Designing a minibinder for an SMI1/KNR4 family protein

The target is an SMI1/KNR4 family protein from Micromonospora zamorensis, or possibly one domain of it.

Target sequence: MPNDSVARLIELVPPPGGTRPALDWESVEAQLDRTLPDDYKELADVYGAGQFDRYVLVHIPDGSRDYVDLSNAIQQGRERLDYFAARGETLPYRPDELLQVATTDNGDSIYWAAPTGKEPNDWTIVVAGPRDFDEFPEYELGLADFLVEVLSGRLKVEAFPPIFRMNHLDQLCRRVSG

Starting 63-residue binder: MTKEELKERKSLEFKNFKEAMEFIEKNEELVKKYAPYAVILPAPGGKVMLKNFTKKEYEERKR

The predicted pose of the binder on its target:
Amino acid sequence: MPNDSVARLIELVPPPGGTRPALDWESVEAQLDRTLPDDYKELADVYGAGQFDRYVLVHIPDGSRDYVDLSNAIQQGRERLDYFAARGETLPYRPDELLQVATTDNGDSIYWAAPTGKEPNDWTIVVAGPRDFDEFPEYELGLADFLVEVLSGRLKVEAFPPIFRMNHLDQLCRRVSG
Amino acid sequence: MTKEELKERKSLEFKNFKEAMEFIEKNEELVKKYAPYAVILPAPGGKVMLKNFTKKEYEERKR
Repeated sequence: MPNDSVARLIELVPPPGGTRPALDWESVEAQLDRTLPDDYKELADVYGAGQFDRYVLVHIPDGSRDYVDLSNAIQQGRERLDYFAARGETLPYRPDELLQVATTDNGDSIYWAAPTGKEPNDWTIVVAGPRDFDEFPEYELGLADFLVEVLSGRLKVEAFPPIFRMNHLDQLCRRVSG
Repeated sequence: MTKEELKERKSLEFKNFKEAMEFIEKNEELVKKYAPYAVILPAPGGKVMLKNFTKKEYEERKR
């Protein structure tokens, strides 16, 4: 059964049709040396590589060669955070506690806040703009719920468009070949 | 060649985030002048892309 958050996301944004290979989450988690949230794993299996509302790109592992996988996004997010911390920016969490899981079309970063001792299913969402170093808003939501709240218009994120075009729900999230 | 690429608003690809930032730092005055709304986006294969938005393009992508 899909988790409640993913079921709500599916109702709002129907996933693409067709068959996709299931991801090997044990191998992914072993390579990352981390357990990942259940809502993310289900969302990744359901949607595959793609963009929500042609704006939010969720990084999945093992994407096609034309896609940015999760491990690369986490590494690049870490490098960005380390760079700005070294320049004196105040971060809400240590760079190794912020795991980039999504990117917006105009360069905002969406992170899990994963401090030591916090269970993956309890990780929250932190958003940072590409040019904004003075605020890192945090939302007490998992990724699937965050997407539901943003795409439905119930949650306004200052860095995101003031109006999401719900009629641009990407019926065809970018499909993984095969 | 760097100046012309920025004036023409070409997207520039880099091996990783560090190399993109080194480019920006090395060319700080040109970037401030010709690419003030550029952003670094992830690109396939572990690479990154410097996308040189105009102010208008950047603000409209928030829509």

The site includes a target helix bearing Q76, R80, Y83 and R87, and loops around D66, N106 and R131. The binder's second helix sets F17, M21 and E25 against that helix, its strands make backbone hydrogen bonds to the target, and its C-terminal region reaches target D105 and N106.

All structures and binding outcomes here are computed, not measured. Every substitution is in the binder, and each design is compared with the parent, the best design so far.

1. Problem: Is the design with I40->W and R63->T predicted to bind worse than the parent? Solution: Yes, worse. Strand residue I40 has a backbone hydrogen bond to target R80 in the parent, while loop residue R63 has no lasting contact. The variant cannot be docked reliably. Tryptophan may crowd the strand, but neither substitution is tested alone.

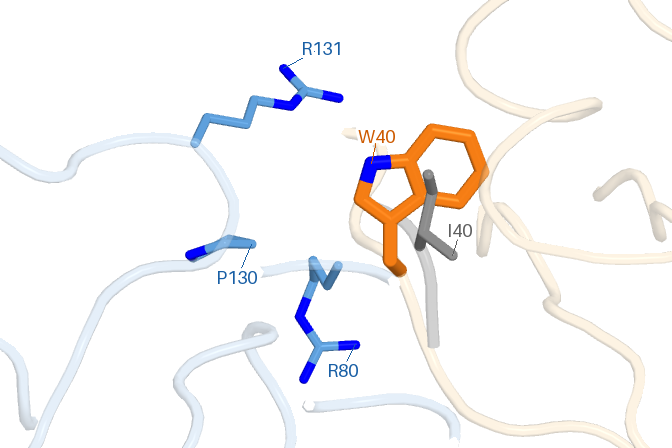
I40->W near target R80, P130 and R131, with the old side chain gray, the new one orange and target residues blue. Throughout, dashed lines are the polar contacts of just the one model drawn; the discussion ignores those that don't recur across predictions.

2. Problem: How would you describe the predicted impact of Y37->W, K47->R and Y58->W on binding? Solution: Negligible, most likely. Loop position 37 stays uninvolved, and strand position 47 keeps its hydrogen bond to target Q76, which uses the backbone. In the third helix, Y58 rests against target N106 and P130, whereas tryptophan only grazes N106. Binder A38 and V39 also lose contacts, surprisingly at no evident cost. The parent stays.

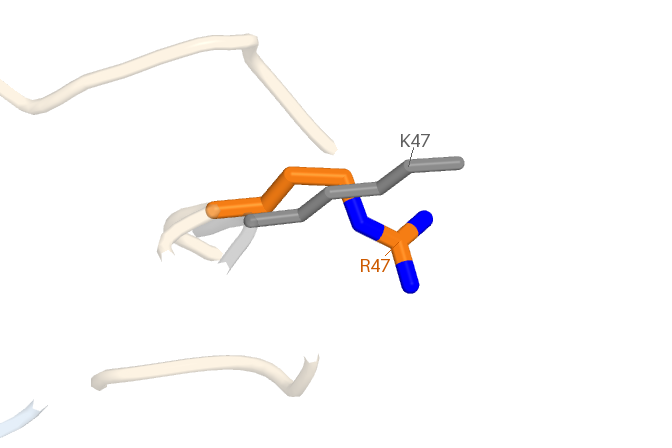
K47->R, with no target residue close enough to draw.

3. Problem: Should we expect K18->Y, A38->I and K47->R together to be a downgrade? Solution: Yes, a predicted downgrade. Helix position 18, previously uninvolved, now lies against target E79 and Y83, while strand positions 38 and 47 keep their backbone bonds. The binder shifts, gaining contacts through V39 and G45 and losing some through P42 and P44. This exchange does not clearly explain the decline.

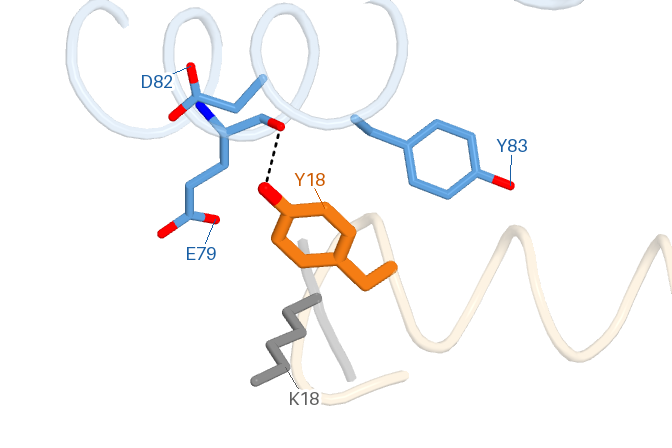
K18->Y with target E79, D82 and Y83.

4. Problem: Is the P36->V design predicted to bind worse than the parent? Solution: Yes, worse. P36 sits in a loop and only brushes target R131, yet with valine the model finds no dependable placement. Proline restricts the backbone, so its role may be to shape the approach to the following strand.

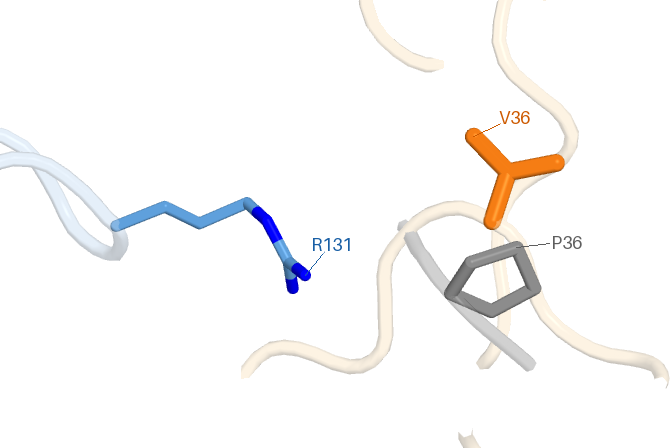
P36->V laid onto the parent's pose, beside target R131.

5. Problem: What do M21->I, A38->M and G45->V do to predicted binding? Solution: The effect is most likely negative. In the parent, M21 leans on target Y83, A38 bonds through its backbone to target R131, and loop residue G45 skims target R65 and N72. The variant's placement is uncertain. Branched side chains may suit neither the helix nor the glycine loop, though the causes cannot be separated.

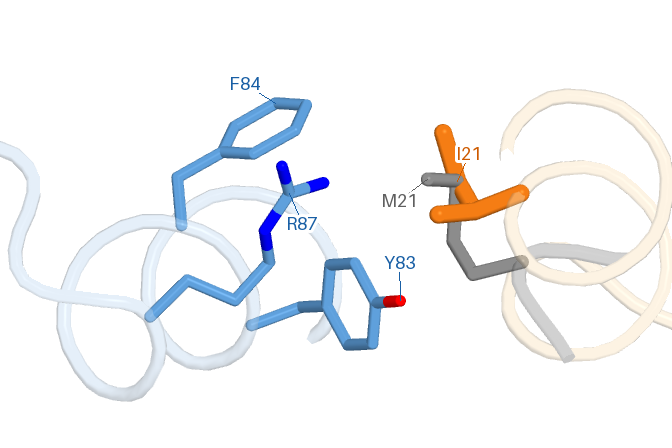
M21->I with target Y83, F84 and R87.

6. Problem: Is the design with E25->F, V39->I and R63->V a predicted downgrade? Solution: Yes, a large one, with no reliable docking. Helix residue E25 hydrogen-bonds to target Y83 and forms a salt bridge with target R87, and phenylalanine can do neither. That loss is a plausible cause, although V39, a strand residue against target P130, and the uninvolved R63 change too.

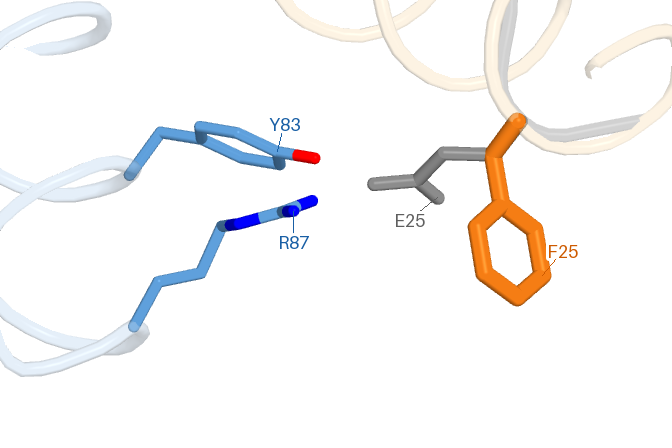
E25->F laid onto the parent's pose, with target Y83 and R87.

7. Problem: Do L41->D and P42->G make predicted binding worse? Solution: Yes, far worse. In the parent's strand, L41 lightly meets target T104, D105 and G107, and P42 nestles against target V68 and T103. No convincing complex emerges for the variant. Aspartate may be repelled by target D105, while glycine removes both a contact surface and backbone rigidity.

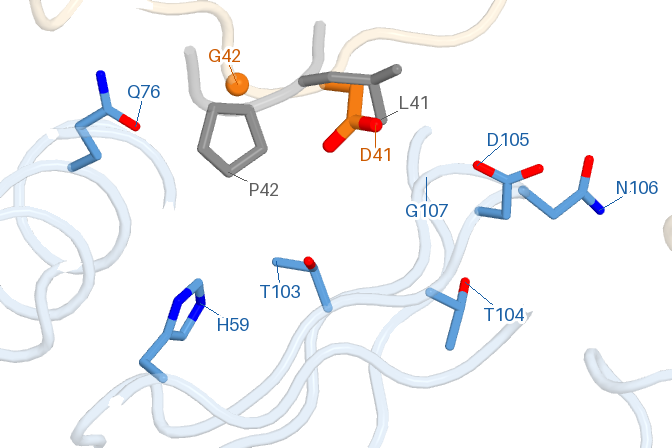
L41->D and P42->G with target Q76, T103, T104, D105 and G107.

8. Problem: How would you describe the predicted impact of F53->R and R63->Y? Solution: Positive, most likely. Loop residue F53 merely rests on target N106. Arginine hydrogen-bonds to it, and also engages target D105 through a salt bridge, close packing and a bond to its backbone. Y63 adds a hydrogen bond to D105 where R63 had no stable partner. This polar loop appears to favor hydrogen-bond donors, though the credit is shared. The binder also shifts: K18 reaches target Y83, V39 moves from target P130 to N106, and G45 bonds to target D66, while P42 and P44 lose some packing. This design becomes the parent.

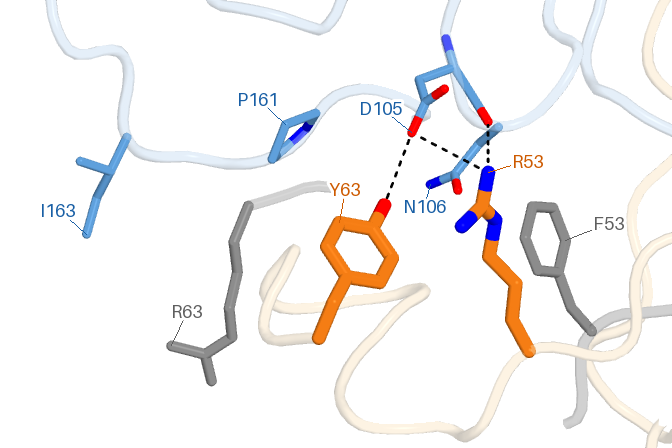
F53->R and R63->Y with target D105, N106, P161 and I163.

9. Problem: Should E59->K be considered a predicted downgrade? Solution: No, an upgrade, and it is carried forward. Either side chain at this third-helix position only grazes target P161 and P162, so local contacts do not explain the gain. Elsewhere, binder F17 gains contact with target P130, and binder I24 with target R131. Reversing the charge may help the binder settle near the target's acidic residues.

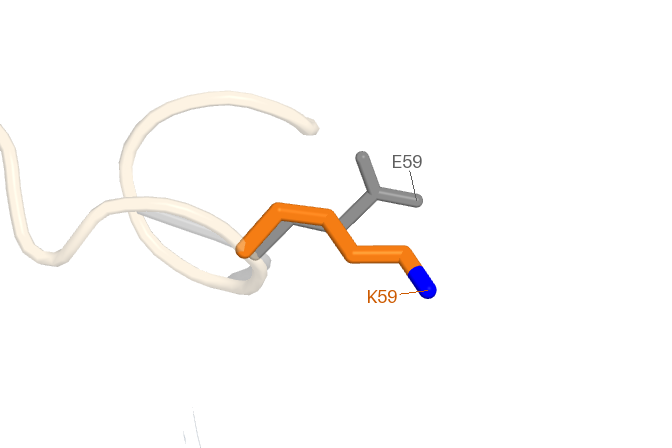
E59->K, with no target residue within drawing range.

10. Problem: Is the design with V39->F, P44->K and R61->K predicted to bind worse than the parent? Solution: Yes, far worse, and its placement is unreliable. In the parent, V39 contacts target N106, and P44 brushes target D66 and Y67. Loop residue R61 now forms a salt bridge and hydrogen bond with target D53 while lying against target Y55 and P161. Lysine keeps the charge but lacks arginine's flat, hydrogen-bonding guanidinium group. That may matter, as may the extra bulk at 39.

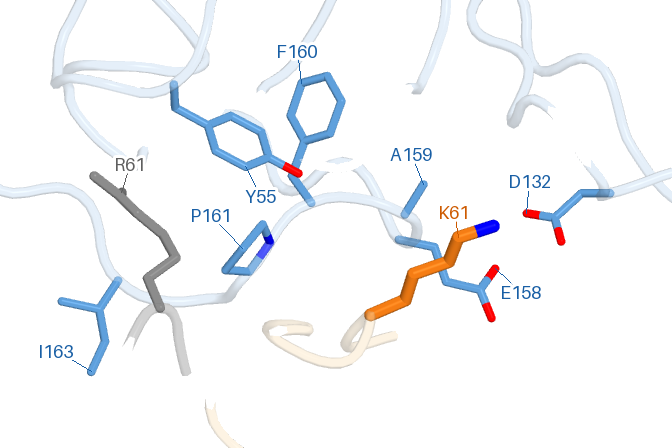
R61->K laid onto the parent's pose, with target Y55, E158, P161 and I163.

11. Problem: What impact do A38->V, V39->I and I40->M have on predicted binding? Solution: Positive, most likely, and all three are kept. Along this strand, position 38 gives up its backbone bond to target R131, and position 39 stays against target N106. I40 contacts target R131, whereas methionine covers P130 as well, perhaps because its flexible chain fits this surface better. No substitution is isolated, but V39->I, also present in design 6, is evidently tolerable here.

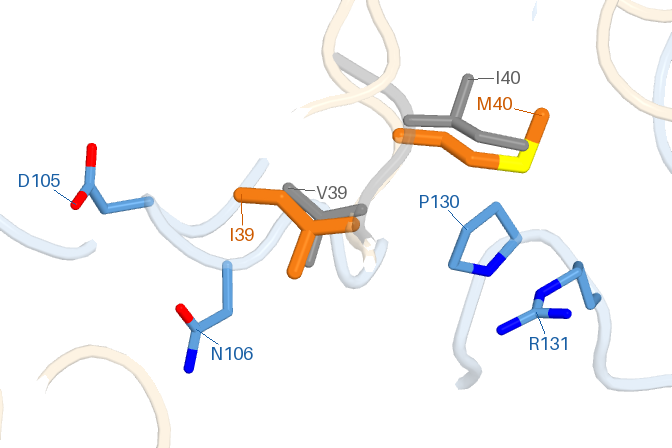
I40->M and V39->I with target D105, N106, P130 and R131.

12. Problem: Would you expect I39->M with R61->Q to be a downgrade? Solution: Yes, a large predicted downgrade. Position 39 still meets target N106. Glutamine at 61 stays against target Y55 and P161 and hydrogen-bonds to N106, but loses arginine's links to target D53, P162 and F164. Binder Y58 and Y63 also lose hydrogen bonds. The pattern suggests that R61 anchors this whole end of the binder.

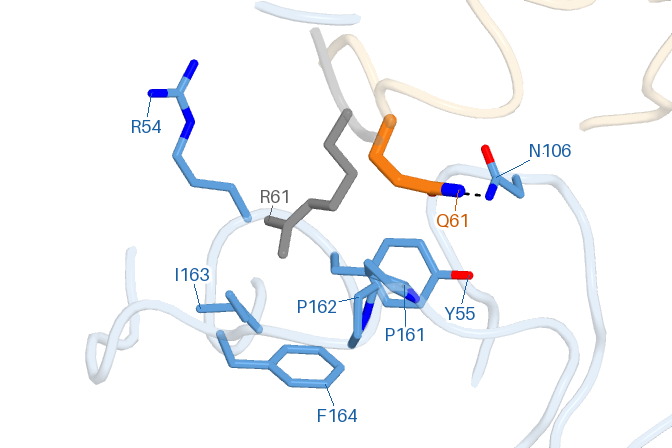
R61->Q with target Y55, N106, P161, P162 and F164.

13. Problem: Do T2->E, P44->K and Y58->R make predicted binding worse? Solution: Yes, worse. Position 2 stays out of contact, and position 44 trades a light touch on target D66 for packing against Y67. Arginine at 58 keeps the backbone bond to target N106 but loses tyrosine's packing there, and binder R61 leaves target Y55. Since tryptophan is tolerated at 58 in design 2, an aromatic ring may support this region, though losing proline could also contribute.

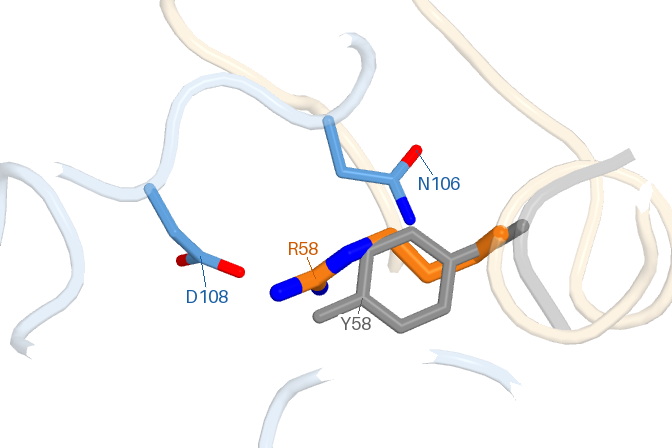
Y58->R with target N106 and D108.

14. Problem: How would you describe the predicted impact of T2->N? Solution: Negligible, most likely. Neither small polar residue at the start of the first helix makes lasting contact with the target, so the parent stays.

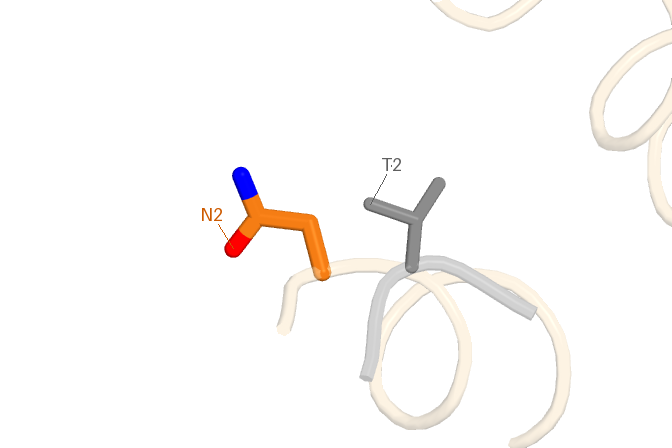
T2->N, with no target residue near enough to show.

15. Problem: Should the design with M21->V, I39->N and R61->D be considered a predicted downgrade? Solution: Yes, a large one. M21 spans target Y83, F84 and R131, but the shorter valine reaches only Y83. Asparagine at 39 adds a hydrogen bond to the backbone of target N106. Aspartate at 61 holds none of arginine's contacts, plausibly because target D53 repels it. The binder shifts, E25 loses its bond to target Y83, and R53 and Y63 both lose contacts with target D105, although Y63 reaches target I163.

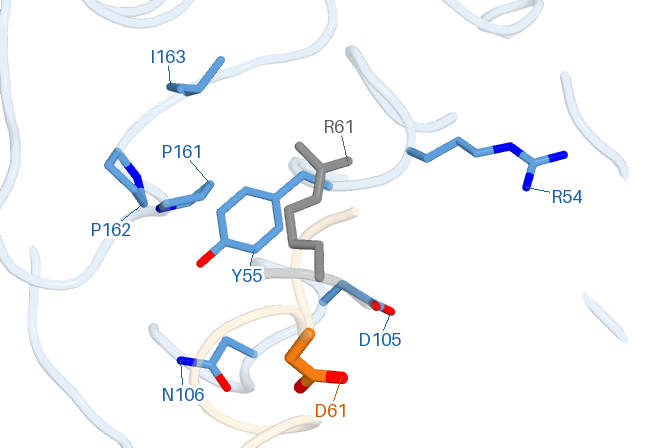
R61->D with target R54, Y55, P161 and P162.

The best design is design 11, which carries A38->V, V39->I, I40->M, F53->R, E59->K and R63->Y. It is predicted to bind far better than the start, with a confidently modelled interface.

Final sequence: MTKEELKERKSLEFKNFKEAMEFIEKNEELVKKYAPYVIMLPAPGGKVMLKNRTKKEYKERKY

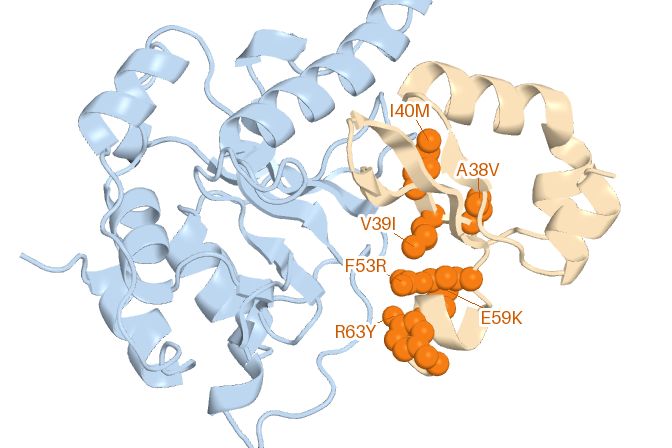
The final complex, with the target pale blue, the binder pale orange and side chains that differ from the start as orange spheres.

What does this target want from a binder? Against its helix and the P130/R131 loop, the predictions favor hydrophobic side chains: F17, I24 and flexible methionines at 21 and 40. Beside them, acidic E25 pairs with target Y83 and R87. Target D105 and N106 suit the donors R53 and Y63, with aliphatic I39 and an aromatic residue at 58 alongside. Lysine is favored over glutamate at 59. Arginine at 61 joins target D53 to the surface around Y55 and P161. Every replacement tried there fares far worse, although each comes with a substitution at 39.

The predictions argue against replacing P36 with valine and, less certainly because substitutions come in groups, against disturbing L41, P42, P44 or G45, putting branched residues at 21, or removing the charge at 25. An added contact is not enough by itself when the surrounding network weakens.